Q: The target is dihydrodipicolinate synthase from Mycobacteriales: MVTPYYSKPPQRGLQAHFTAVADATELPMLLYDIPGRSAVPIEPDTIRALASHPNIVGVKDAKADLHSGAQIMADTGLAYYSGDDALNLPWLAMGATGFISVIAHLAAGQLRELLSAFGSGDIATARKINIAVAPLCNAMSRLGGVTLSKAGLRLQGIDVGDPRLPQVAATPEQIDALAADMRAASVLR

The starting minibinder has 67 residues: GENDELVARLQLEDDNDDPGFFNYLFPRPNNPARRAVAAALERAAREGGSILIGGAPYRVVSATRRR

Co-folded model of the target and the binder:
């Protein structure tokens, strides 16, 4: 018996998987499109097929596929969200709905102002805010979201405890570098 | 107003140590999917519910509109 033909393995598997998840709940669902060493990206045609499911309402994009994302938004009406804070402004320019952000734990006000400035057509202000928070995106790249958020909140005087293993607390050197980034982003004195 | 921003704090249900995410919505121009996400976040915040992201449930700790 010949194995059925796949146009792009394992996309049929991803489609079946996310369909089963969406079928198993009444909750609205966002697809989470990230590059991963153990995962295959969700290809544009697979996203388009999944868009017909009533519970699949959007995409969180962390793979920077701005071109395909713009086309999918136009073709399907799915709500796109930036899942990489370094790309928040580019995603808004493509028509994204907003951000799903980790650095917002430290810079929520600035991200809100970025969204408002872009939405009112004040691109100069949006660009200034985008670069102003860039040190936090760099810190995110070094520390990861859990370590960044807990250490950053503690520096702001909010005790949220240490991460659980296998995540680890920031070292003293990492805390010093984070504090410098937070001062540069004006979220620490 | 039509430029209302929706800010929601999301927390992974299975990991209380994960600080979660903030979901920022830009509600214009509206389409059914954007409205569904906004309504789901607001309902979940009122009722202690969740939204799925990549198949993982995130509790909606708060959802606040700003004018």
């Amino acid at each position: 018996m010949v194995t059925p033909y796949y146009s792009k393995p394992p996309q049929r598997g991803l489609q079946a998987h996310f369909t089963a998840v969406a079928d198993a709940t009444e909750l609205p669902m966002l697809l989470y499109d990230i590059p991963g060493r153990s995962a295959v990206p969700i290809e544009p045609d697979t996203i388009r097929a999944l868009a017909s499911h009533p519970n699949i309402v959007g995409v969180k994009d962390a793979k920077a596929d701005l071109h395909s994302g713009a086309q999918i938004m136009a073709d399907t009406g799915l709500a796109y969200y930036s899942g990489d804070d370094a790309l928040n402004l580019p995603w808004l320019a493509m028509g994204a709905t907003g951000f799903i952000s980790v650095i917002a734990h430290l810079a929520a006000g600035q991200l809100r102002e970025l969204l408002s400035a872009f939405g009112s057509g004040d691109i100069a202000t949006a660009r200034k805010i985008n670069i102003a928070v860039a040190p936090l995106c760099n810190a995110m790249s070094r520390l990861g979201g859990v370590t960044l958020s807990k250490a950053g909140l503690r520096l702001q005087g909010i005790d949220v405890g240490d991460p659980r293993l296998p995540q680890v607390a920031a070292t003293p050197e990492q805390i010093d570098a984070l504090a410098a980034d937070m001062r540069a982003a004006s979220v620490l004195r | 107003g039509e430029n209302d921003e929706l800010v929601a704090r999301l927390q992974l249900e299975d990991d209380n140590d994960d600080p979660g995410f903030f979901n920022y919505l830009f509600p214009r121009p509206n389409n059914p999917a954007r409205r569904a996400v906004a309504a789901a976040l607001e309902r979940a915040a009122r009722e202690g519910g969740s939204i799925l992201i990549g198949g993982a449930p995130y509790r909606v700790v708060s959802a606040t509109r700003r004018r």

Where does it sit?

A: Across the target's strands around L30 and I100, reaching helix residues H105, R112 and V146 and the loop at R164. All structures and binding effects here are computed, not measured.

Q: Binder helix residue R34 hydrogen-bonds to target G95 and T97, while strand residue S50 grazes target L27. How does R34A/S50A change binding?

A: It boosts predicted binding and becomes the parent sequence. A34 still touches target T97, and A50 remains peripheral. The pose shifts, bringing binder D18 to target K150 and binder F21 onto target G145 and V146, which may explain the gain.

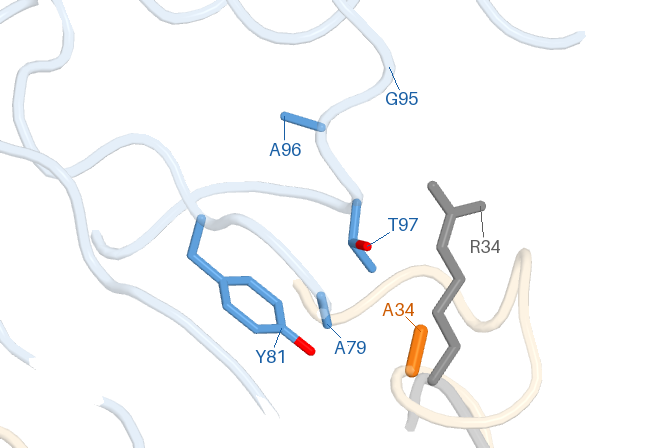
R34A near target G95 and T97, with the old side chain gray, the new orange and target residues blue. Each close-up shows one of several predicted models, with close polar atoms joined by dashes; the text follows the consensus of the predictions, so the two can differ.

Q: In the binder's loop, D18 salt-bridges target K150, and F21 nestles among target V102, H105, G145, V146 and S149. Is D18P/F21Y tighter or looser?

A: Neither; predicted affinity matches the parent sequence, which stays. Y21 keeps most of those contacts, and P18 rests against target V146 and K150, perhaps offsetting the lost bridge.

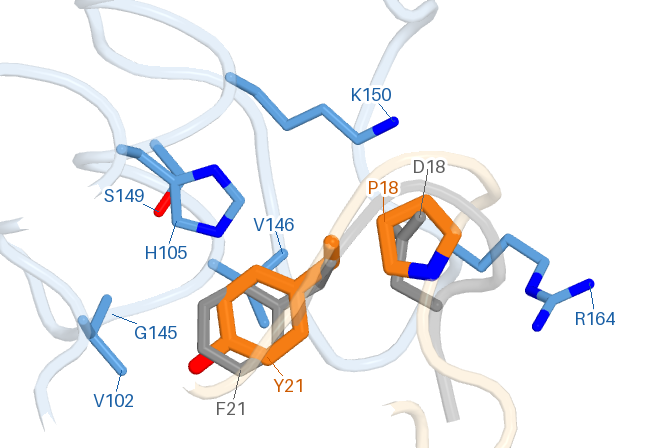
D18P/F21Y with target V102, V146 and K150.

Q: Binder loop residue R66 leans on target R112. Is R66Y tolerated?

A: Yes, with modelled affinity unchanged, so it isn't kept. Tyrosine makes the same contact.

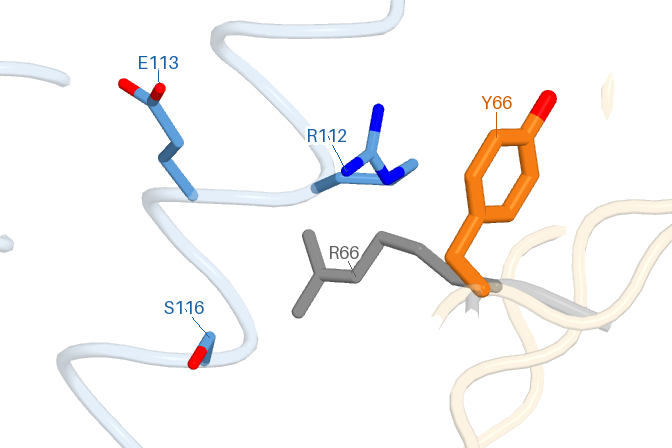
R66Y with target R112, E113 and S116.

Q: Binder F21 covers the target's V102/V146 patch, and A34 touches target T97. What is the impact of F21T/A34L?

A: Strongly negative, by prediction. L34 still meets target T97, but T21 has only a backbone hydrogen bond to target H105. Losing the ring probably hurts, though leucine may contribute.

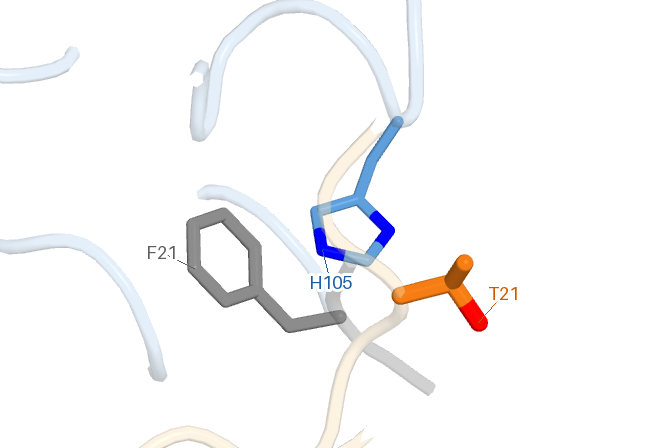
F21T beside target H105, with the old binder laid onto the new pose.

Q: Binder loop residue E5 lies against target L115. What does E5D do?

A: It leaves predicted binding as is and isn't adopted. D5 makes a backbone hydrogen bond to target R112 instead, apparently an even trade.

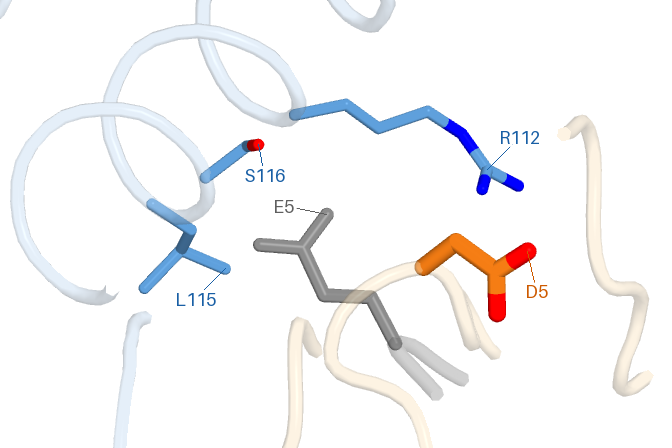
E5D with target R112, L115 and S116.

Q: P27, in the binder's second strand, scarcely reaches target Y81 and T97. Is the P27M candidate tighter or looser?

A: Much tighter in the model, and it becomes the parent sequence. Methionine's long, flexible side chain settles against both, while binder F26 gains target S101 and A108. Better packing along this strand is the likely reason.

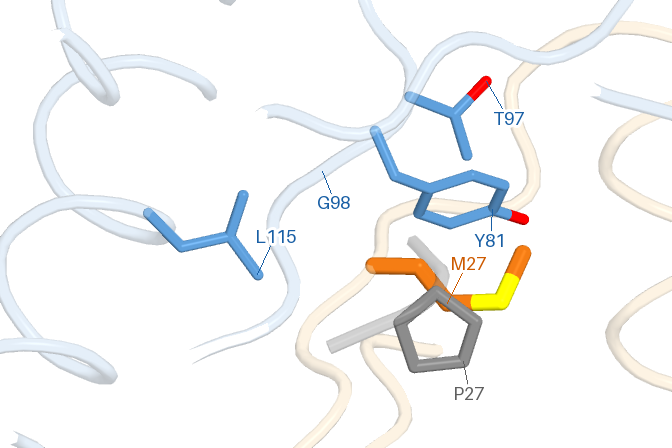
P27M with target Y81 and T97.

Q: On that strand, F22 makes a backbone hydrogen bond to target H105. Does F22Y preserve affinity?

A: Yes, predicted affinity is level, and the parent sequence stands. The bond persists, and the hydroxyl finds no evident partner.

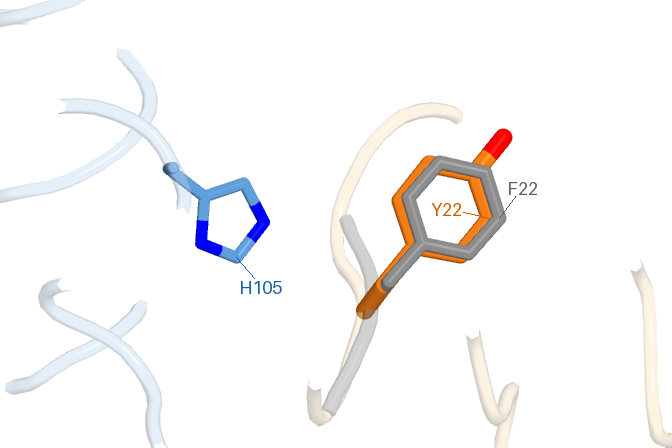
F22Y beside target H105.

Q: Binder F21 occupies its patch, L25 contacts target Y81 and I100, and A34 meets target T97. How would you describe the impact of F21Y/L25H/A34G?

A: Negligible, by prediction, so none is kept. Y21 and H25 retain those partners. G34 loosens its contact, perhaps balanced by new hydrogen bonds from binder N30 and N31 to the target backbone.

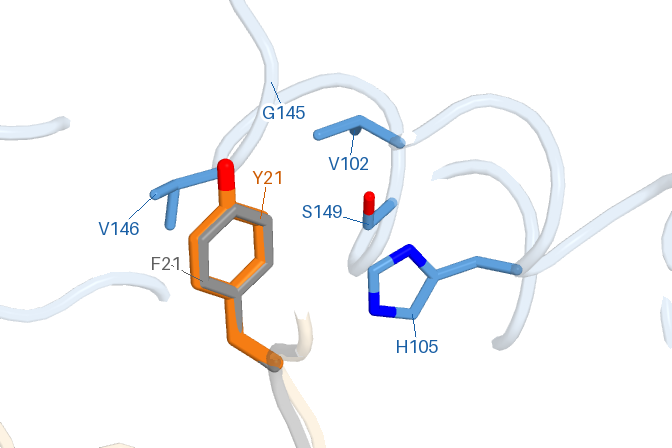
F21Y with target V102, H105 and V146.

Q: I53, in the binder's third strand, sits against target L30, Y32 and K60. How does I53L change binding?

A: Computed binding stays put, as does the parent sequence. Leucine, equally large and nonpolar, reaches the same residues.

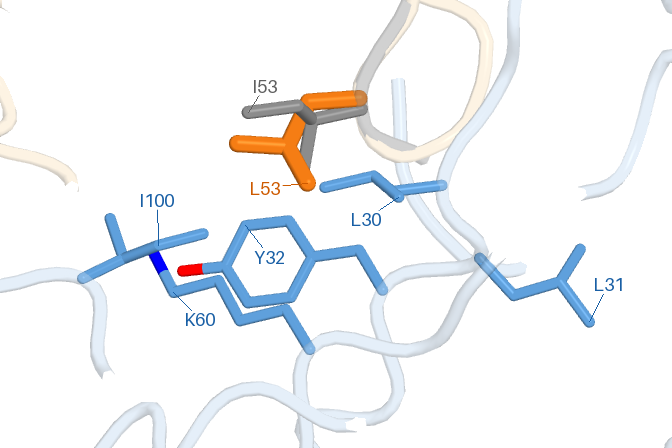
I53L with target L30, Y32 and K60.

Q: Binder D17 and F22 make backbone hydrogen bonds to target R164 and H105, respectively, and A33 skims target V57, G77 and A79. Is D17A/F22Y/A33R tighter or looser?

A: Predicted tighter, and all three mutations carry forward. R33 hydrogen-bonds to the backbone of target A51 and I56 and lies along G77 and L78. A17 and Y22 keep their bonds, with Y22 also pressing on target H105. Arginine's reach plausibly helps, since F22Y alone is neutral, but no candidate isolates it.

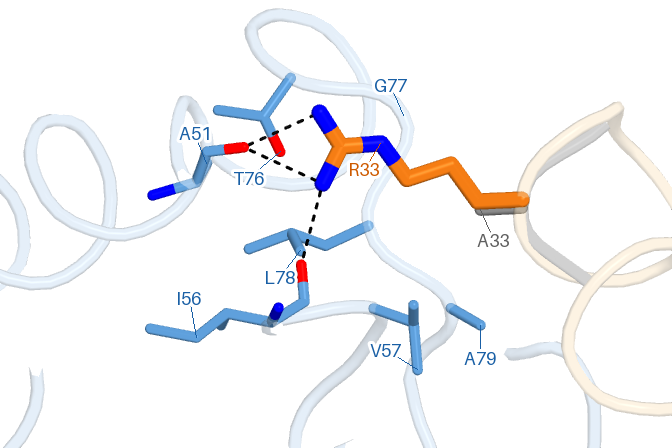
A33R with target A51, I56, G77 and L78.

Q: Binder F21 covers its patch, strand residue L52 touches target T25, L27 and M29, and R66 now salt-bridges target E113. Is F21A/L52F/R66G tolerated?

A: No, predicted affinity drops. F52 keeps its partners and adds target V21, but A21 loses steady contact and G66 gives up the bridge. Those two truncations are the likelier causes.

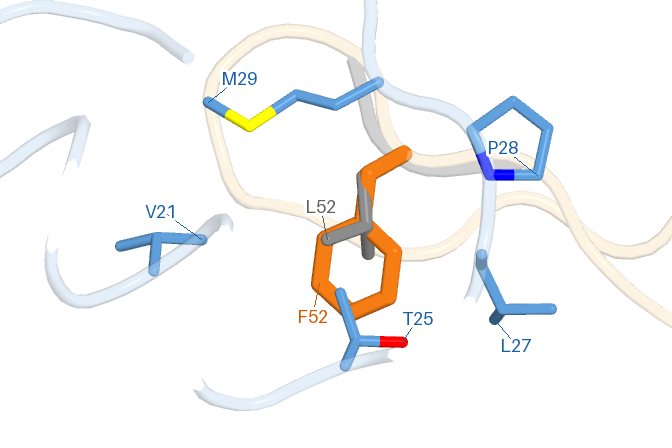
L52F with target V21, T25, L27 and M29.

Q: Binder L52 also pairs its backbone with target P28 and L30. What impact does L52E have?

A: Negligible in the model, and it isn't retained. Glutamate keeps the pairing and still touches target L27 and M29, suggesting that the backbone matters most here.

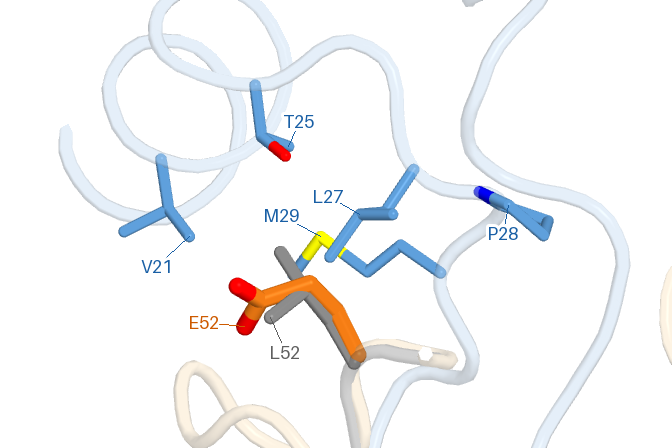
L52E with target L27, P28 and M29.

Q: Binder L25 contacts target Y81 and I100, A34 meets target T97, and loop residue G55 brushes target V21 and M29. What does L25Y/A34L/G55W do?

A: It erodes predicted binding. Y25 hydrogen-bonds to target Y81, and W55 reaches target V2, H17, F18 and V21. However, binder M27 loses target Y81, and binder N30 loses its hydrogen bonds. The added bulk may displace these neighbours.

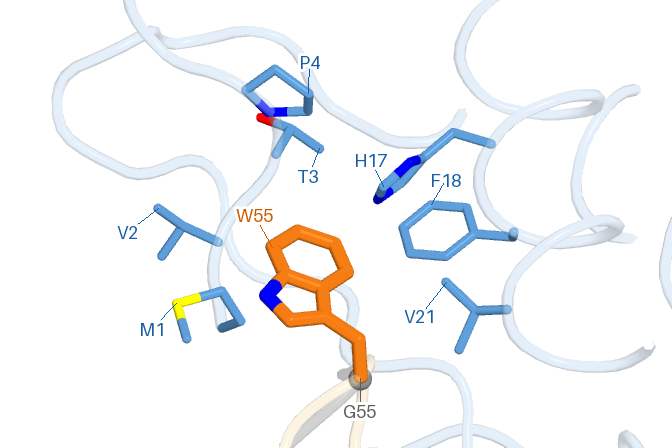
G55W with target V2, H17, F18 and V21.

Q: V7, in the binder's first strand, only grazes target R112. Is V7G tighter or looser?

A: Neither, by prediction, so valine stays. Glycine has no steady contact, but there is apparently little to lose.

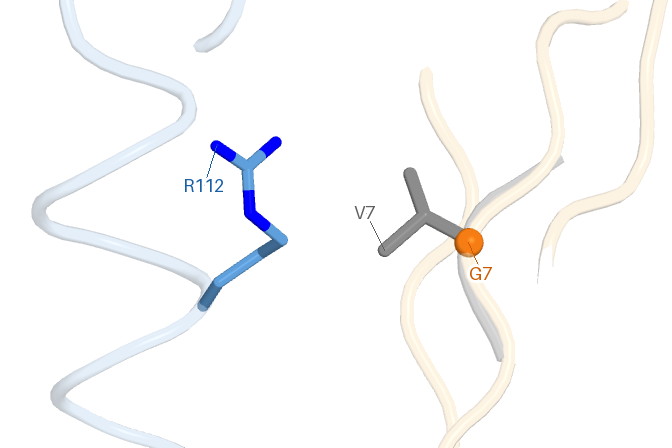
V7G near target R112.

Q: Besides F21 on its patch, binder F26 is surrounded by target F99, S101, A104, A108, L111 and R112, and M27 rests on target Y81 and T97. Is F21H/F26S/M27I tolerated?

A: No, computed affinity falls sharply. I27 keeps its partners, but H21 hardly engages and S26 retains only backbone pairing with target F99. New salt bridges from binder D14 and D15 seemingly cannot replace two well-packed phenyl rings.

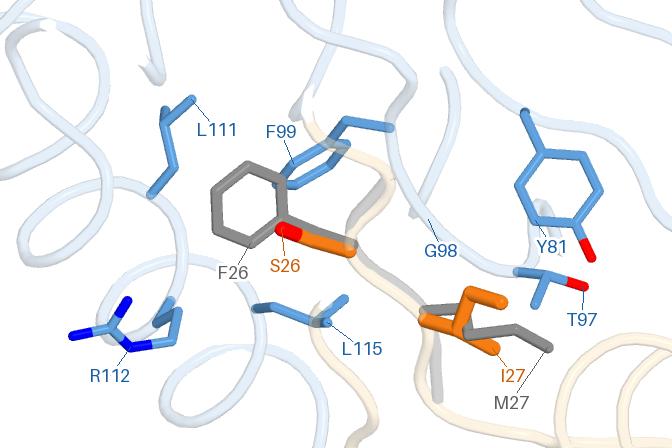
F26S/M27I with target Y81, T97, F99 and L111.

Q: Binder M27 lies on target Y81 and T97, and loop residue N30 hydrogen-bonds to target G95 and T97. What is the impact of M27P/N30D?

A: Negative, by prediction. Both new residues make only glancing contact. Proline undoes the earlier favorable mutation, and aspartate cannot donate a hydrogen bond to a backbone carbonyl, so both may contribute.

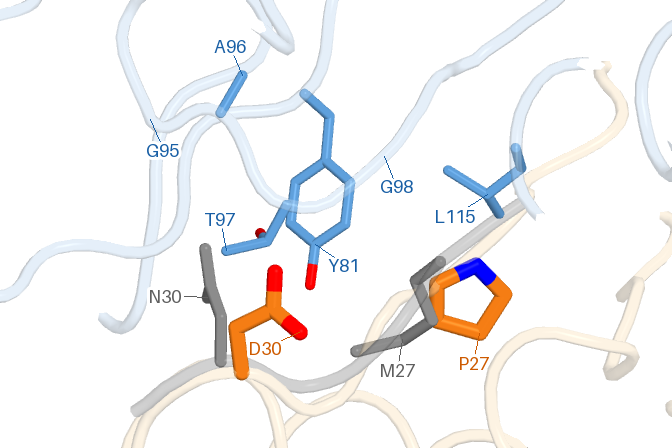
M27P/N30D with target Y81, G95 and T97.

Q: Binder E2 and T64 have no lasting target contact, while strand residue N23 touches target I100. How does E2D/N23E/T64L change binding?

A: It leaves predicted binding as is. D2 and L64 stay off the interface, and E23 adds a salt bridge to target K60. The contacts don't explain why that brings no gain.

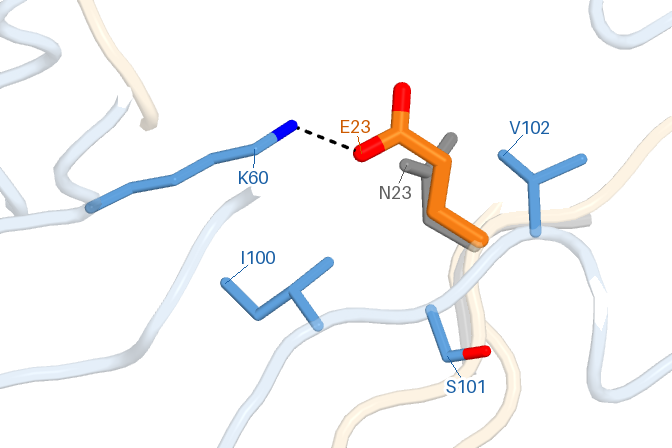
N23E with target K60 and I100.

Q: Which candidate is best overall?

A: The one carrying D17A/F22Y/P27M/A33R/R34A/S50A, predicted to bind far better than the start: GENDELVARLQLEDDNADPGFYNYLFMRPNNPRARAVAAALERAAREGGAILIGGAPYRVVSATRRR

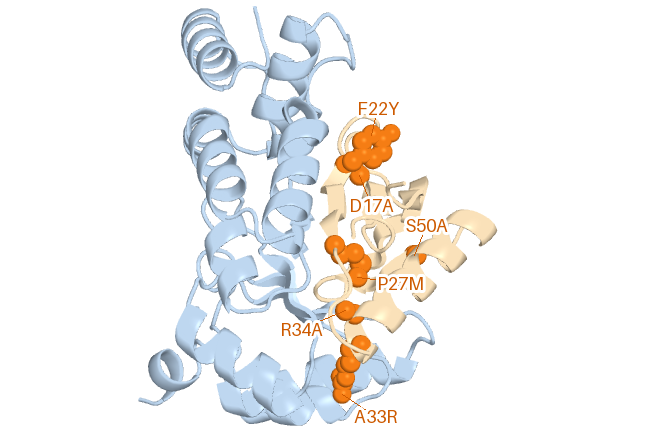
The final complex, with the target pale blue, the binder pale orange and side chains that differ from the start as orange spheres.

Q: What does this target want from a binder?

A: The predictions favor backbone pairing along two stretches: binder 24–28 with target T97, F99 and S101, and binder 52–54 with target P28 and L30. For the binder's side chains, they favor phenylalanine or tyrosine at 21, phenylalanine at 26 and methionine at 27, supported by hydrogen-bond donors at 30 and 33 and a small residue at 34. Only methionine's benefit is isolated; the rest is inferred from combined mutations.

Binder positions 5, 7, 52, 53 and 66 tolerate the single mutations tried. The predictions argue against small or polar replacements for the phenyl rings at 21 and 26, proline at 27, and adding bulk at 25, 34 and 55 together.